Q: How does a minibinder grip a sheet whose exposed hydrophobic side chains lie among polar and charged ones? It has to cover the greasy parts without stranding groups that need partners. The target is the chromophore lyase CpcS/CpeS from Erythrotrichiaceae.

Target sequence: MIPKNQESCIDIDNFFTMNLGNWLTQKTSYNPSSKKHTTSTTKTFIKKIEDHTSILNLLNNNKYENLSTTNKIQAYNITSEKGRREASSVLTYIEQHDSKSDGIIYKIGTNKNNQNTIGEFQLIGNVLKILIKHKRFAIEEKIWFINKNLKLTKSIIKREDHCVLISFVSEIKIE

Starting binder: MKKKKKIVKVVYKSLDKDELLKSGAKPRVDAVLEYDPESTDSEDVKFKVTIRDAKTGEVLHEEIR

In silico complex, binder last:
């Protein structure tokens, strides 16, 4: 058997193109302290934001990191629906140093007085790694596609080096 | 014999078959978490993943991540 993956190198653009669409999201989270787990199911809708003016307006309050016109910026609207409740956010990916494999992620919510969540991404092979640090917490995620219709996520939240939440997410393309 | 100490196993199950088919989803995903509570290395947190056809239950893919 000859491996077919040896020359296939997914860049960040291809990764996020596969991420578009409507997904059935099932997340199970385990709390090591309480030894309890919870499961949730939502519908997730991911749509690319094509309007550069809208992207720049969303980033106006993000003066950190001194963005230049040569940075590749892509933004996506992510809407989650559970029952009658709906939440949305914008995920902005900024490639750095002309690299196709690493950069900065901004997560912009809709709440007033909310600070943006800033993280780093690194695409290693076909696995997207995301690290978000906020106060005493660190969120480490690994995201990968089994195929174009199935995306998996391993998520670990640490508080000062100790795992406080371990999550597994499956997202199955619908439609 | 593997050198396993204080491994915690947690079973992650997808929706049952009828709910998956009703939603239009085709694969079923199950996972088993294995980790060492004393380790601070996130790479020591492993999921044994099993992907099945939702209609037949046939195993389509397995991996550890």
């Amino acid at each position: 058997m000859i491996p077919k993956n040896q020359e296939s190198c997914i860049d960040i653009d291809n990764f996020f193109t596969m991420n578009l669409g409507n997904w059935l999201t099932q997340k199970t989270s385990y709390n090591p302290s309480s030894k309890k787990h919870t499961t949730s199911t939502t519908k997730t809708f991911i749509k690319k934001i094509e309007d550069h003016t809208s992207i720049l307006n969303l980033l106006n309050n993000n003066k950190y990191e001194n963005l230049s016109t040569t940075n590749k910026i892509q933004a996506y609207n992510i809407t989650s629906e559970k029952g009658r409740r709906e939440a949305s956010s914008v995920l902005t990916y900024i490639e750095q140093h002309d690299s196709k494999s690493d950069g900065i992620i901004y997560k912009i919510g809709t709440n007033k007085n909310n600070q943006n969540t800033i993280g780093e991404f690194q695409l290693i092979g076909n696995v997207l790694k995301i690290l978000i640090k906020h106060k005493r917490f660190a969120i480490e995620e690994k995201i990968w596609f089994i195929n174009k219709n199935l995306k998996l996520t391993k998520s670990i939240i640490k508080r000062e080096d100790h795992c406080v939440l371990i999550s597994f997410v499956s997202e199955i393309k619908i439609e | 014999m593997k050198k396993k100490k204080k491994i915690v196993k947690v079973v992650y199950k997808s929706l049952d078959k009828d709910e998956l088919l009703k939603s239009g989803a085709k694969p079923r995903v199950d996972a088993v978490l294995e980790y060492d509570p004393e380790s601070t290395d996130s790479e020591d947190v492993k999921f044994k993943v099993t992907i099945r056809d939702a209609k037949t239950g046939e195993v389509l893919h397995e991996e550890i991540r």

A: The binder lays its strands across target Tyr30, Leu150, Ile166 and Phe168, while a loop meets target Glu140, Lys142 and Lys158. All structures here, and all effects on binding, are computed rather than measured. Each mutant is built on and compared with the baseline, the best design so far.

Q: What about the binder swaps His61Tyr and Arg65Leu? His61 grazes target Ile146, and Arg65 rests on target Trp144.

A: The pair is predicted to be damaging. Tyr61 touches target Lys4 and Ile146, and Leu65 stays on Trp144. However, binder Glu63 loses its hydrogen bond to Trp144, and the binder backbone loses its bonds to target Gln26, which may outweigh the added packing.

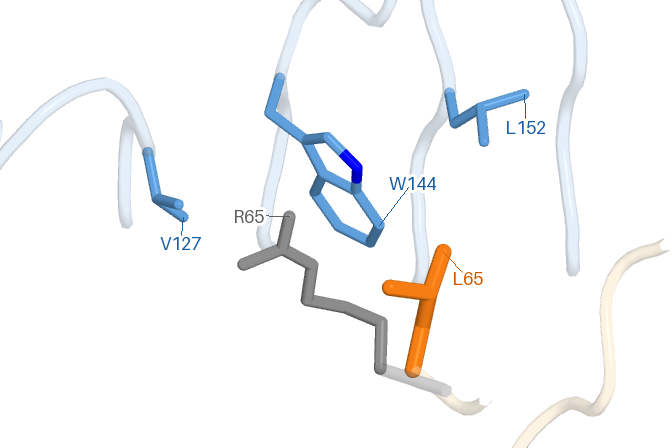
Arg65Leu near target Trp144, with the old side chain gray, the new one orange and target residues blue. Each close-up shows one of several predicted models, with close polar atoms joined by dashes; the description keeps to bonds found in a majority of the models.

Q: Binder Ser42 hydrogen-bonds to target Glu140 and Lys158. How does Ser42His fare?

A: It comes out far behind in the prediction. Histidine keeps the Glu140 bond and touches target Ile156 but loses Lys158. The ring probably cannot bridge the two charges as a small hydroxyl does.

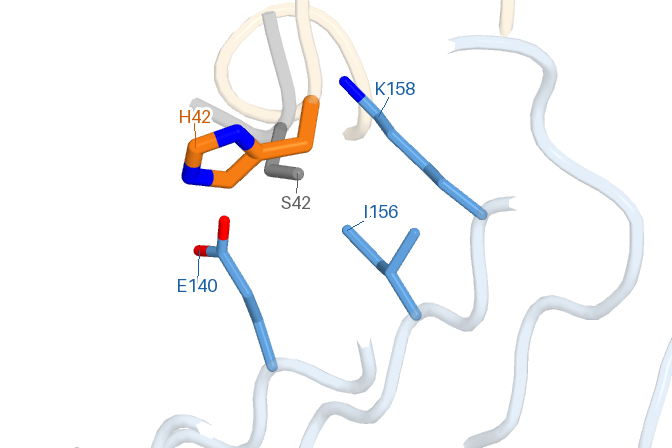
Ser42His with target Glu140, Ile156 and Lys158.

Q: And Pro27Tyr, where the strand proline lies against target Leu150 and Ile172?

A: That swap is predicted to be advantageous and joins the baseline. Tyrosine keeps both contacts, reaches target Ile2 and hydrogen-bonds to target Asn147. Its ring seems to extend the hydrophobic cover while its hydroxyl finds a polar partner.

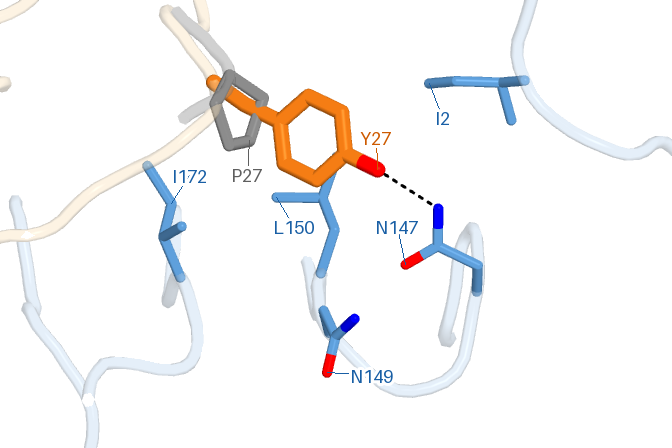
Pro27Tyr among target Ile2, Asn147, Leu150 and Ile172.

Q: Binder Glu43, in a loop, forms a salt bridge with target Lys142. What does Glu43Lys do?

A: It is predicted to be tolerated, and the baseline stays. The lysine finds no lasting contact, so the bridge apparently adds little, as is common for ion pairs exposed to water.

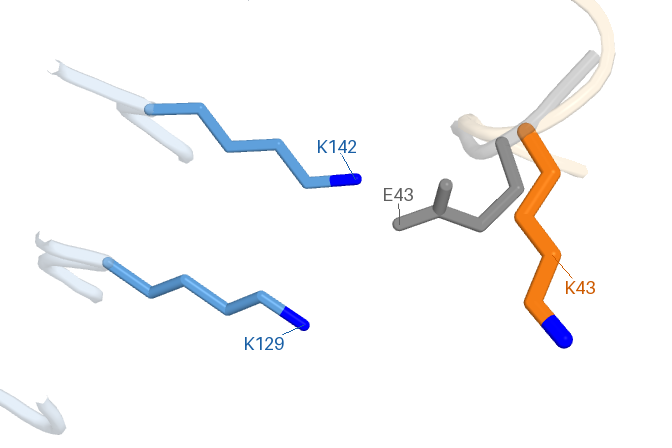
Glu43Lys near target Lys129 and Lys142.

Q: What of Ala31Val with Tyr35His? On one binder strand, Ala31 touches target Phe168, and Tyr35 meets target Tyr30, Pro32 and Ile166.

A: This mutant is less likely to bind, by the model. Val31 still touches Phe168, but binder Val29 loses that residue and target Leu150. His35 hydrogen-bonds to Tyr30 yet gives up Ile166. Either swap could be disturbing the strand's fit.

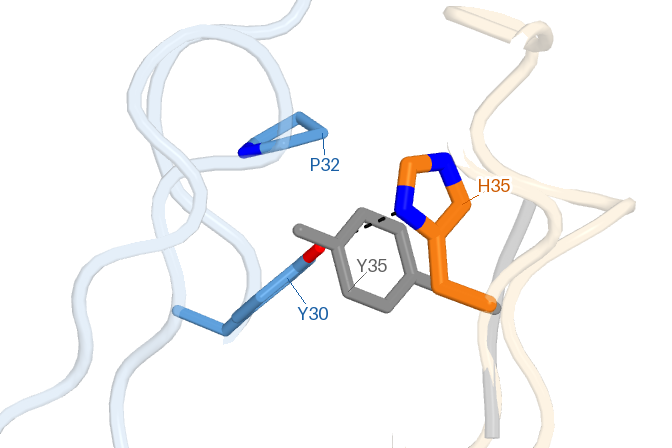
Tyr35His beside target Tyr30 and Pro32, with the old binder overlaid on the new pose.

Q: How about the loop swaps Ala25Pro and Glu43Gly? Ala25 contacts target Ile172, and Glu43 pairs with target Lys142.

A: Together they come out behind in the prediction. Proline adds target Leu24, but binder Ser23 loses it, and glycine makes no stable contact. Stiffening one loop or loosening the other may be the cost.

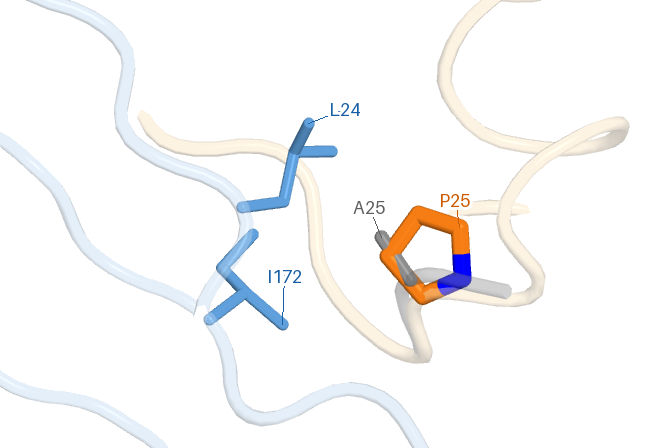
Ala25Pro with target Leu24 and Ile172.

Q: And Tyr12Phe with Ser23Leu? Tyr12 lies on target Thr28 and Phe168 and hydrogen-bonds to the backbone of target Ile166, while Ser23, in the binder's helix, touches target Leu24.

A: By the model, this mutant is more likely to bind, so both swaps enter the baseline. Phe12 gives up the hydrogen bond and adds target Tyr30, while Leu23 offers Leu24 a nonpolar neighbor. Better hydrophobic matching is plausible, though neither swap can be credited alone.

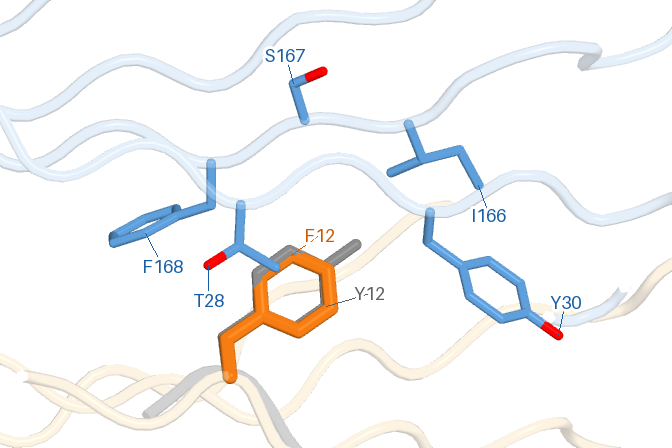
Tyr12Phe among target Thr28, Tyr30, Ile166 and Phe168.

Q: What happens with Leu15Gln and Ile51Trp? Leu15 touches target Gln26 and bonds to it through the backbone; Ile51 sits against target Ile2, Ile146 and Leu150.

A: They are predicted to be severely damaging. Gln15 hydrogen-bonds to Gln26, and Trp51 trades Ile2 for target Asn147. Binder Tyr27 loses both Ile2 and its Asn147 bond, suggesting that the bulky indole intrudes on its space, although Gln15 may contribute.

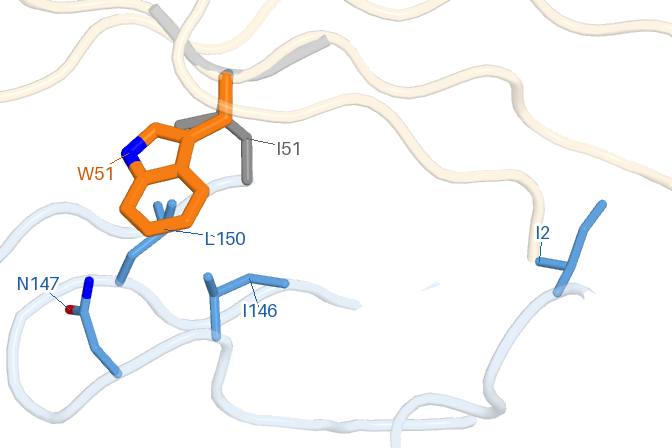
Ile51Trp with target Ile2, Ile146, Asn147 and Leu150.

Q: Consider Leu15Tyr with Ser42Asp, replacing the leucine on target Gln26 and the serine between target Glu140 and Lys158. How does that compare?

A: It comes out behind in the prediction. Tyr15 gains hydrogen bonds to the target backbone at Leu24, Gln26 and Ser170. Asp42 forms a salt bridge with Lys158 but sits close to Glu140, and that repulsion may outweigh the gains.

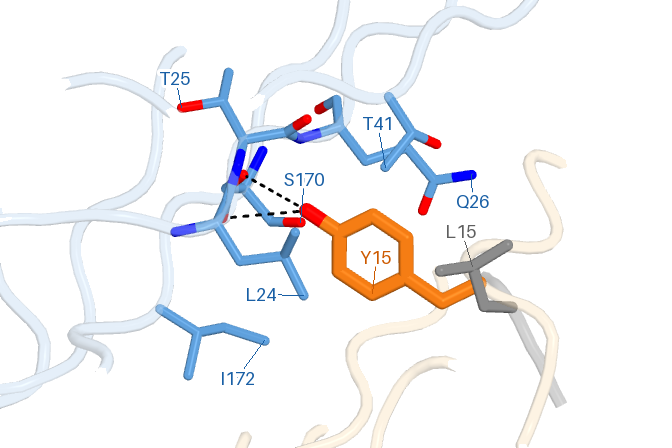
Leu15Tyr near target Leu24, Gln26, Thr41 and Ser170.

Q: What about Ala25Gln and Arg65Leu, whose old side chains touch target Ile172 and Trp144, respectively?

A: Binding becomes less likely, by the model. Gln25 adds target Leu24 and Leu65 adds target Phe168, but binder Glu63 loses its bond to Trp144. Both mutants containing Leu65 share that loss, making it a possible cause.

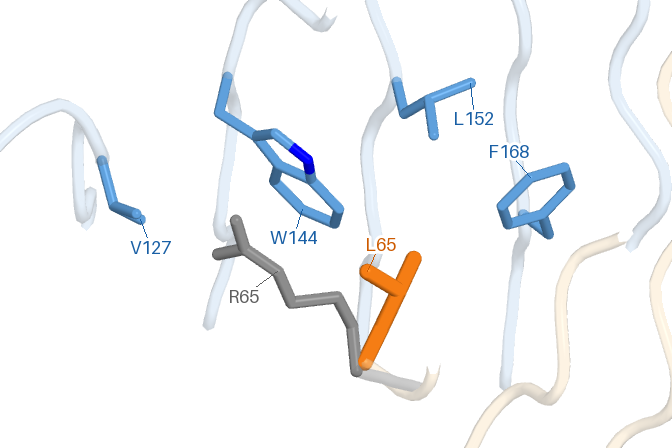
Arg65Leu with target Trp144, Leu152 and Phe168.

Q: And Arg65Ala alone, at that same contact with target Trp144?

A: It comes out level in the prediction and is not kept. Alanine still touches Trp144, and binder Glu63 retains its bond, so arginine's length and charge appear dispensable.

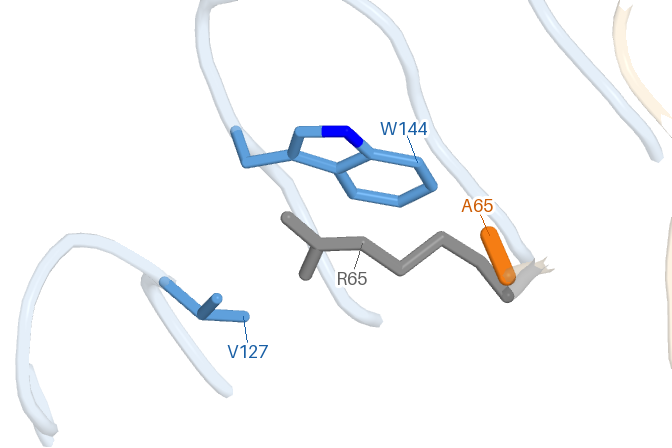
Arg65Ala beside target Val127 and Trp144.

Q: Binder Phe12 covers target Thr28, Tyr30 and Phe168. What does Phe12Val do?

A: The swap is predicted to be tolerated, though the baseline keeps phenylalanine. Valine holds Thr28 and Phe168 while binder Val8 picks up Tyr30, so a smaller hydrophobic group seems sufficient.

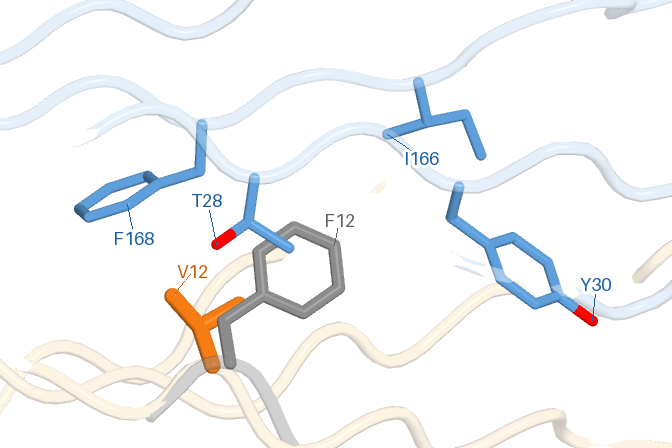
Phe12Val with target Thr28, Tyr30 and Phe168.

Q: How do Val29Thr and Leu60Ala fare? Val29 meets target Leu150, Phe168 and Ser170; Leu60 meets target Met1 and Ile2.

A: This combination is predicted to be damaging. Thr29 hydrogen-bonds to Ser170 but loses Leu150, and Ala60 loses Met1. The new bond probably fails to repay the lost hydrophobic contact.

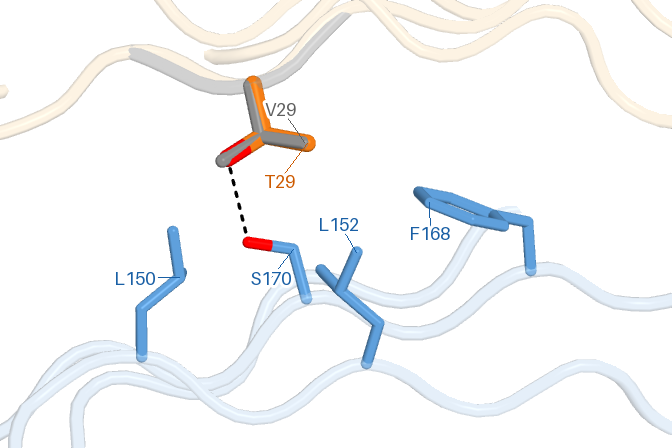
Val29Thr among target Leu150, Phe168 and Ser170.

Q: What of Phe12Gln with Thr40Asp? The ring lies on target Thr28, Tyr30 and Phe168, and Thr40's backbone bonds to target Lys158.

A: The prediction puts this mutant behind. Asp40 preserves the backbone bond, while Gln12 bonds to target Ser170 but loses Tyr30, as does binder Tyr35. An amide may suit this greasy patch poorly, though its effect is not isolated.

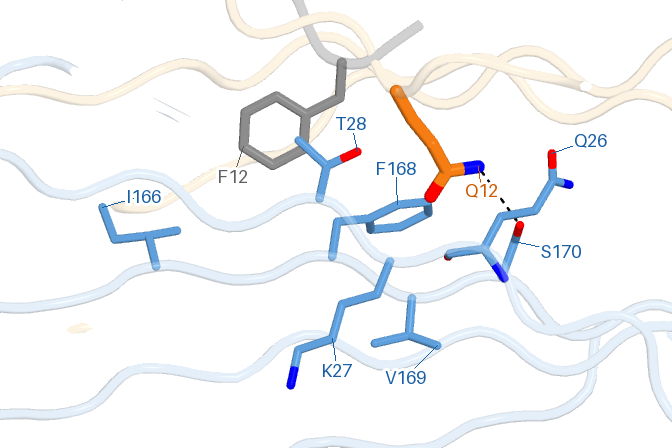
Phe12Gln near target Thr28, Phe168 and Ser170.

Q: And Tyr35Asn with Glu63Gln? Tyr35 contacts target Tyr30, Pro32 and Ile166, and Glu63 hydrogen-bonds to target Trp144.

A: The model makes this mutant less likely to bind. Gln63 keeps the bond, but Asn35 only brushes Ile166, and binder Thr40 and Ser42 lose their bonds to target Lys158. Removing the ring seems the likelier cause.

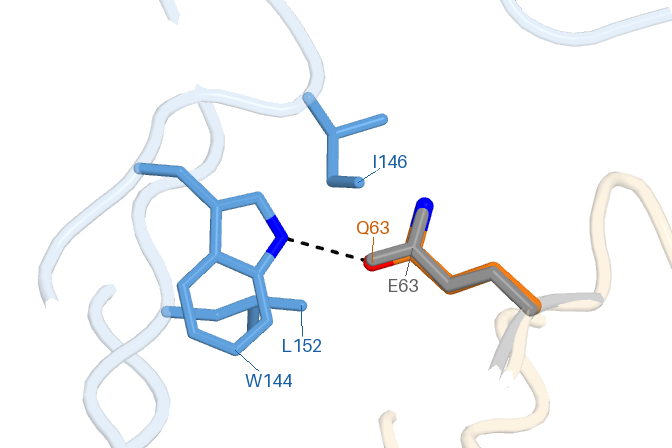
Glu63Gln with target Trp144, Ile146 and Leu152.

Q: What does Phe12Lys do where the ring meets target Thr28, Tyr30 and Phe168?

A: It is predicted to be damaging. Lysine keeps Thr28 and Phe168 but not Tyr30, and binder Ser14 and Leu15 lose their bonds to target Gln26. Valine also gives up Tyr30, without penalty, so placing a charge on this patch is probably the trouble.

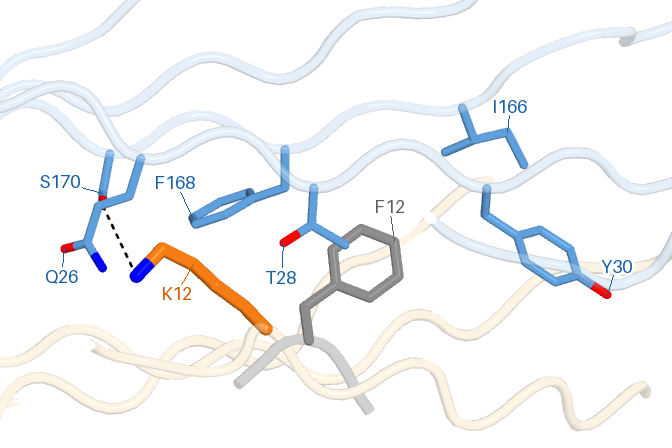
Phe12Lys among target Gln26, Thr28, Tyr30 and Phe168.

Q: Which design is best overall?

A: The one carrying Tyr12Phe, Ser23Leu and Pro27Tyr. It comes out far ahead of the start in the prediction, with a confidently modelled interface.

Its sequence: MKKKKKIVKVVFKSLDKDELLKLGAKYRVDAVLEYDPESTDSEDVKFKVTIRDAKTGEVLHEEIR

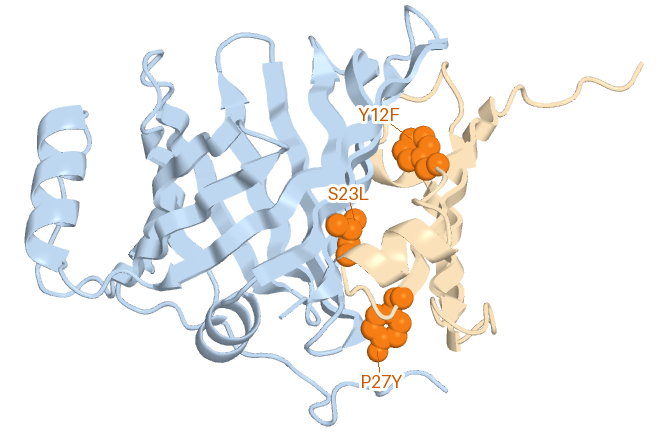
The final complex, with the target pale blue, the binder pale orange and the changed side chains as orange spheres.

Q: What does this target want from a binder?

A: The predictions favor a broad hydrophobic face, with binder Val29, Ala31, Leu33, Phe47, Val49 and Ile51 covering the sheet around target Leu150, Ile166 and Phe168. They favor tyrosine at binder position 27, the one gain traced to a single swap, and a nonpolar side chain at 12. On evidence from paired swaps, they also lean toward Leu23 and Tyr35.

Among polar contacts, they favor a small, neutral Ser42 bridging target Glu140 and Lys158, and probably an intact bond from binder position 63 to target Trp144. The original charges at binder positions 43 and 65 appear optional. The models argue against histidine at 42 and lysine at 12 and, less directly, against an acid at 42, an amide at 12, great bulk at 51, and trading hydrophobic cover for a hydrogen bond.